User: The target is Ficolin-1 from Ostreidae.

Target sequence: MNDCGAYHSLSPFLPSGLYRIKLPVVGHVTALCEMDIDGGGWTVFQRRLNGTEDFYRTWVEYKNGFGNLTAEFWFGNEKLYHLLSQGSYELRMDMSDFTNQTRYVKYTHVGLTDEITKYTISLSNYSGNVEDCFTRASGINNMKFTTRDQDNDPYLTANCANLYPSGWWHNQCHCANPNGLCLDGQTNQFGKGITYSPWLTQYYSLKTISLMVRRV

Starting binder: MTLAEKVVERLKKYKEDGGLIAEGFLELEKELKEKGASEEEKKKLLMAFKIFGSALFIKNEEIIEEAKEKYKDKIDEEQFEKIKKEVVKLL

All structures here, and all verdicts on whether binding rises, falls or holds, are computed rather than measured.

If the binder acquires I58Y, which way does binding move?

Expert: Sharply upward, the predictions say. Ile58, in the binder's third helix, has no stable contact with the target. Tyr58 lies against the target's Ser16, Glu34 and Arg47 and hydrogen-bonds to Glu34. The longer, hydroxyl-tipped side chain seems to reach a polar patch that isoleucine cannot use. This candidate becomes the baseline.

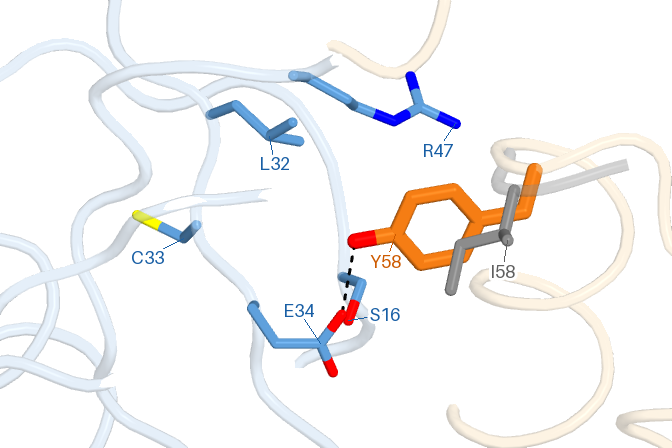
I58Y near target Ser16, Glu34 and Arg47, with the old side chain gray, the new one orange and target residues blue. Each close-up shows one of several predicted models, with close polar atoms joined by dashes; some don't hold up in repeat predictions, and the text doesn't count them.

User: How does binding shift if the baseline takes on F49W?

Expert: It is predicted to weaken. Phe49, also in helix 3, rests on the target's Pro15, and so does Trp49. The contacts do not explain the loss, though the larger ring system may fit less comfortably. The baseline keeps Phe49.

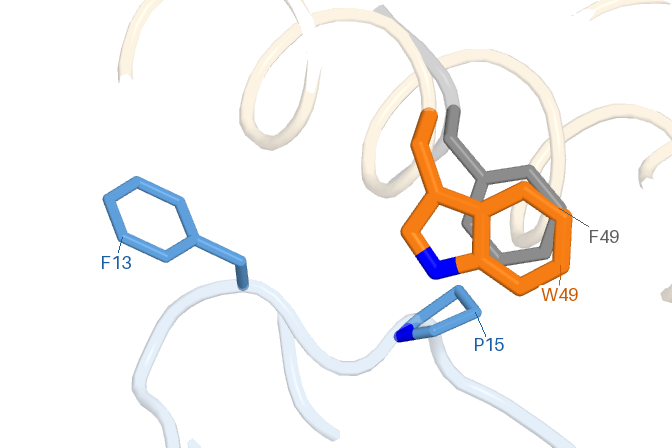
F49W beside target Phe13 and Pro15.

User: Does A22I+E29Q+K43E cost any binding?

Expert: No, it gains predicted binding. In binder helix 2, Ala22 has no lasting partner, whereas Ile22 meets the target's Tyr7 and Leu14. Binder position 29 stays out of contact, and position 43 touches target Phe13 as either lysine or glutamate. The binder's Lys50 also gains packing on target Met35 and loses a hydrogen bond to the backbone of target Leu14.

Ile22's hydrophobic contact is a plausible cause, but the swaps arrive together, so none can claim the credit. All three enter the baseline.

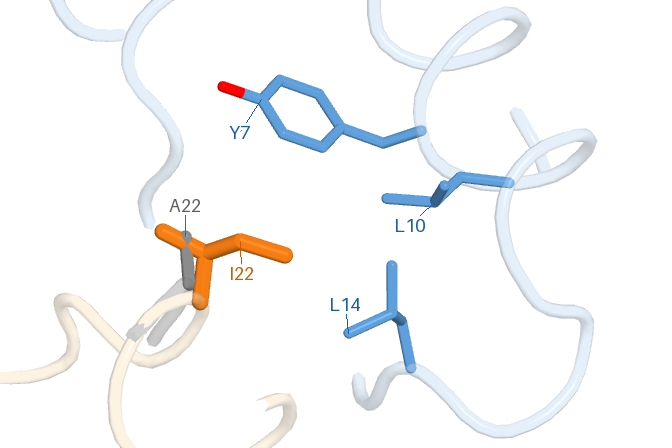
A22I with target Tyr7, Leu10 and Leu14.

User: Suppose the baseline acquires F25T. Where does binding go?

Expert: Downward, by prediction. Phe25 in helix 2 covers the target's Ser11, Phe13 and Leu14, and Thr25 no longer reaches Ser11. The binder's loop also lets go of target Leu18, losing Gly19's backbone hydrogen bond and Leu20's packing, although binder Phe57 picks up target Ser16. A small polar side chain probably covers this largely hydrophobic stretch too poorly. Phe25 stays.

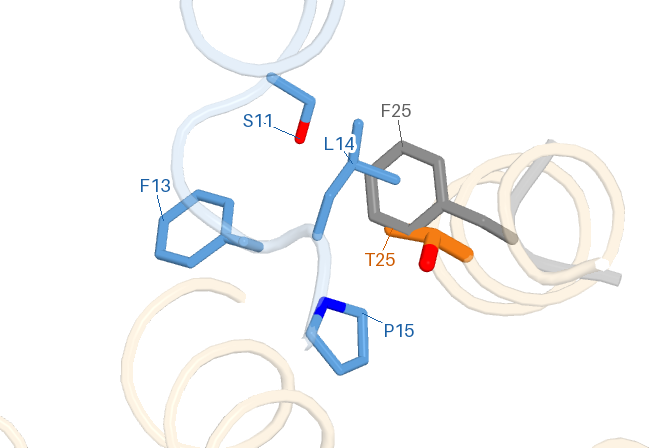
F25T with target Ser11, Phe13, Leu14 and Pro15.

User: How does binding respond to Y14N?

Expert: It is not expected to shift much. Tyr14 in binder helix 1 hydrogen-bonds to the backbone of target Ser16, while the shorter Asn14 finds no steady partner. Meanwhile, binder Ile21 gains contact with target Gly17 and a backbone hydrogen bond with target Leu18, and binder Lys50 trades packing on target Met35 for a bond to the target's Leu14 backbone. These adjustments may offset the loss. The baseline retains Tyr14.

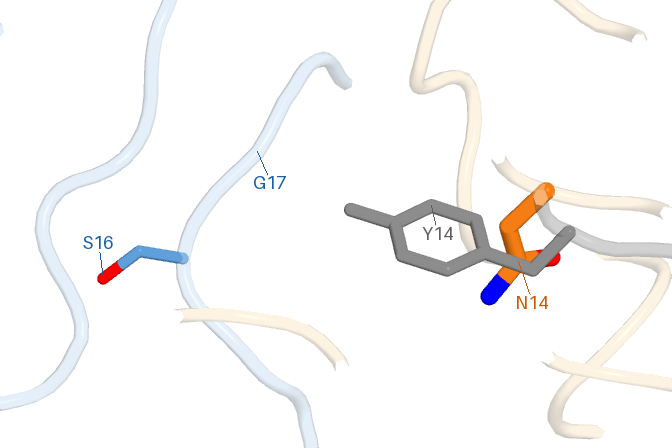
Y14N near target Ser16 and Gly17.

User: Is there a binding cost to F49L?

Expert: Yes, computed binding falls. Leu49 only grazes the target's Pro15, against which Phe49 sits. Aromatic faces often pair well with proline rings, but since tryptophan also fares worse, the preference seems to be for phenylalanine's particular size and shape. Phe49 remains.

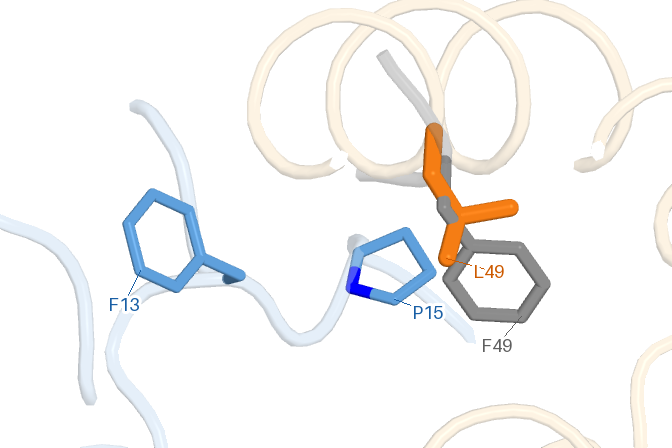
F49L beside target Phe13 and Pro15.

User: With F57R in the baseline, which direction does binding take?

Expert: Most likely downward, as modelled. Phe57 in helix 3 lies across the target's Gly17, Leu18, Leu32 and Thr70. Arg57 keeps Gly17 and Leu18 and adds Ser16, but gives up Leu32 and Thr70. Binder Gly19 also loses its backbone bond with target Leu18, while binder Lys50 gains a salt bridge to target Asp36. A flexible, charged chain is probably a poor substitute for a ring on this leucine-lined surface. The swap is dropped.

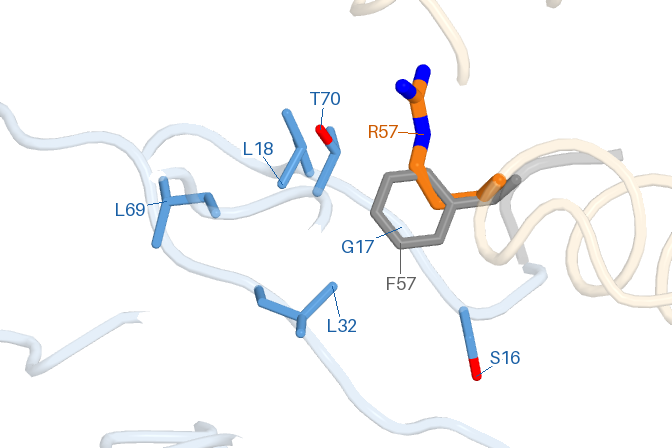
F57R among target Ser16, Gly17, Leu18, Leu32 and Thr70.

User: What happens to binding if the binder takes on Q79E?

Expert: Predicted binding stays about level. Position 79, in binder helix 5, makes no regular target contact as glutamine or glutamate, so the new charge has no obvious partner there. Binder Leu20 slips off target Leu18 without apparent penalty. The baseline is unchanged.

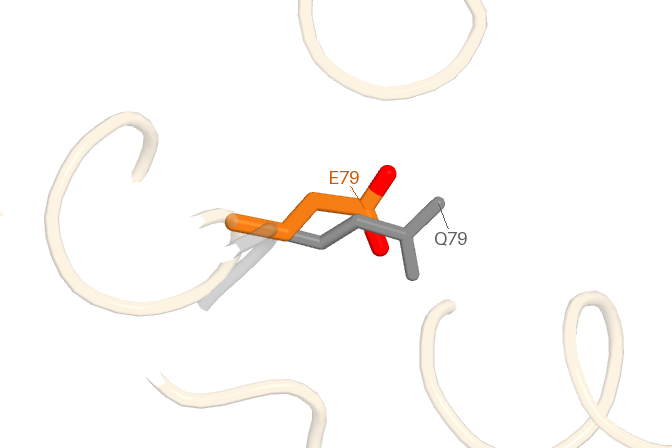
Q79E, with no target residue close enough to draw.

User: Does E43K cost us anything?

Expert: No, binding is expected to hold. The swap restores the starting lysine in helix 3, which leans on target Phe13 as glutamate does, presumably through the hydrocarbon part of its side chain. This suggests that K43E adds little to the earlier combined gain. Glu43 stays in the baseline.

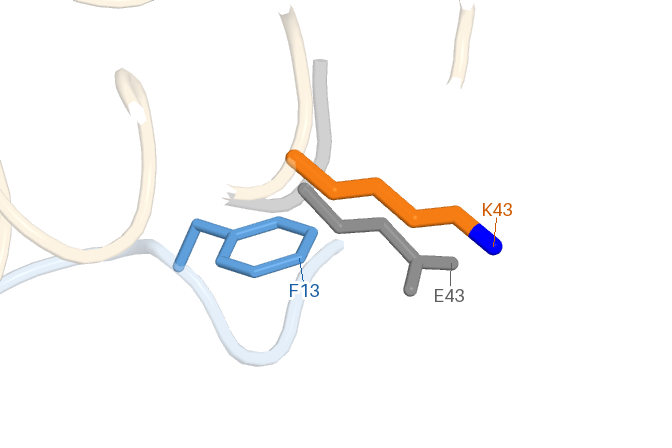
E43K next to target Phe13.

User: If the baseline picks up S54Y, which way does binding move?

Expert: Steeply downward, according to the predictions. Ser54 in helix 3 hydrogen-bonds to the target's Ser16 backbone and to its Asp36. Tyr54 merely presses against those residues and bonds to target Glu34 instead, while binder Lys50 loses its packing on target Met35. The ring is probably too bulky for a site where serine makes close polar contacts. Ser54 is kept.

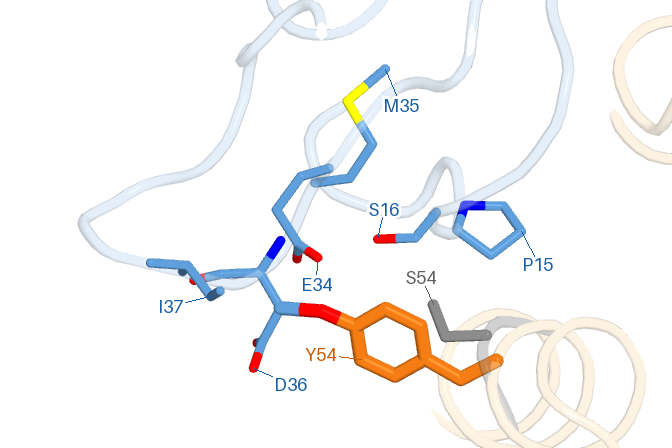
S54Y with target Ser16, Glu34, Met35 and Asp36.

User: How does E43R shift binding?

Expert: Hardly at all, as computed. Arg43 contacts the target's Phe13, as Glu43 does. With glutamate, lysine and arginine faring alike, the sign of the charge appears unimportant here. The baseline keeps Glu43.

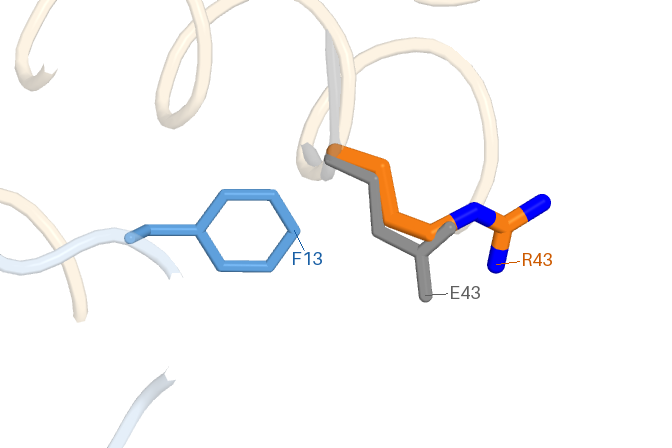
E43R next to target Phe13.

User: Is any binding lost with I21N?

Expert: No, modelled binding holds. Ile21 in the binder's loop touches the target's Pro15 and Tyr19, and Asn21 has no persistent contact. Nothing visibly compensates, so that hydrophobic packing may contribute little. Ile21 remains in the baseline.

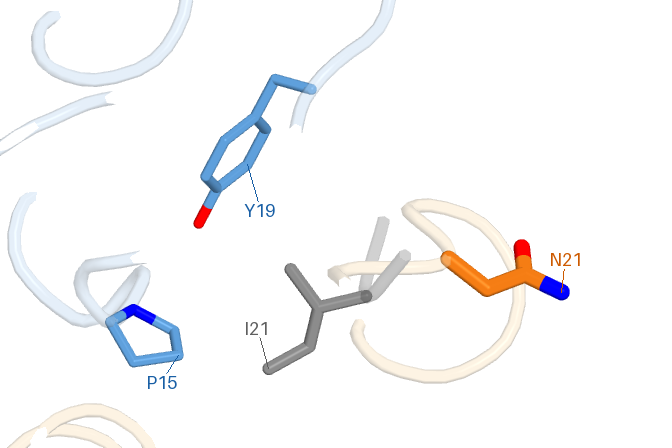
I21N near target Pro15 and Tyr19.

User: Suppose the baseline acquires S54R. Where does binding head?

Expert: Downward, the predictions indicate. Arg54 hydrogen-bonds to target Ser16 and forms a salt bridge with target Glu34, but serine's hydrogen bond to target Asp36 gives way to simple packing. A positive charge might seem suited to this acidic patch, yet both arginine and tyrosine lose ground, suggesting that small size and serine's bonding geometry matter more. Ser54 stays.

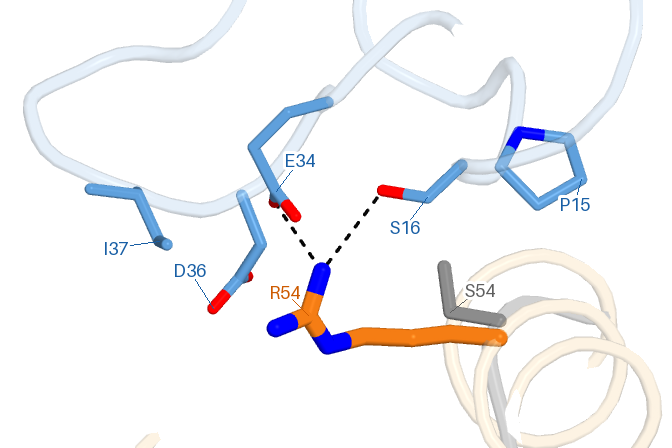
S54R with target Ser16, Glu34 and Asp36.

User: How does binding change with I22L+E43Q+M47L?

Expert: It is predicted to stay much the same. Leu22 keeps Ile22's contact with target Tyr7 but misses target Leu14. Gln43 and Leu47 both meet target Phe13, like the residues they replace, and binder Tyr58 gains packing against target Glu34. These similarly sized replacements seem tolerated as a set, though opposing effects could cancel. None is carried forward.

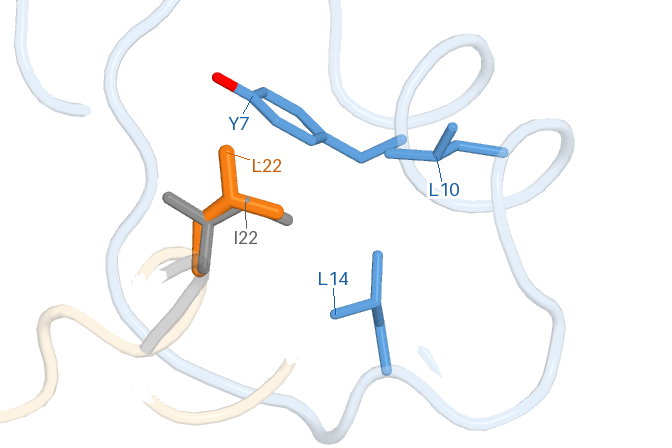
I22L with target Tyr7, Leu10 and Leu14.

User: Does G19V cost anything in binding?

Expert: No, predicted binding improves. Gly19 in the binder's loop makes a backbone hydrogen bond with target Leu18, whereas Val19 nestles against the target's Leu18 and Tyr19. The backbone bond passes to binder Leu20, whose packing moves from Leu18 to the target's Leu14 and Tyr19, and binder Ile21 leaves target Pro15. Valine probably helps by adding nonpolar surface while the loop resettles with a backbone link intact. This candidate becomes the baseline.

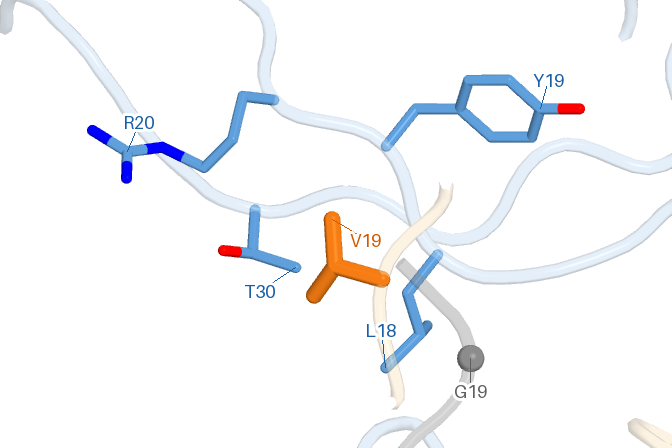
G19V with target Leu18, Tyr19, Arg20 and Thr30.

User: Which design is best overall?

Expert: The one carrying G19V+A22I+E29Q+K43E+I58Y. It is predicted to bind far better than the starting binder, and its interface is modelled with confidence.

Final binder: MTLAEKVVERLKKYKEDGVLIIEGFLELQKELKEKGASEEEKEKLLMAFKIFGSALFYKNEEIIEEAKEKYKDKIDEEQFEKIKKEVVKLL

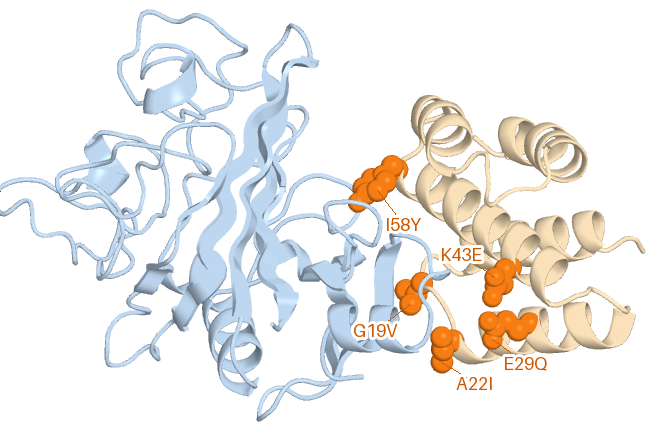
The final complex, with the target pale blue, the binder pale orange and side chains that differ from the start as orange spheres.

User: What does this target want from a binder?

Expert: The predictions favor hydrophobic cover along the target's stretch from Phe13 to Tyr19, with well-placed hydrogen bonds at its Ser16, Glu34 and Asp36.

Binder helix 3 carries much of this. It does best with phenylalanine at 49 against target Pro15, a small serine at 54 bonding to target Ser16 and Asp36, phenylalanine at 57 over target Leu18 and Leu32, and tyrosine at 58 reaching target Glu34. The binder's Leu46 and Lys50 also sit in the interface, though no candidate tests them. Elsewhere on the binder, the predictions favor the ring of Phe25, valine over glycine at 19, and possibly a branched hydrophobic residue at 22.

Binder position 43 accepts either charge, and the swaps at 14, 21 and 79 make little computed difference. The changes to avoid are bulk at 54, a larger or smaller substitute for Phe49, and polar or charged replacements such as threonine at 25 and arginine at 57. In these predictions, a new salt bridge does not make up for displacing a side chain that already fits.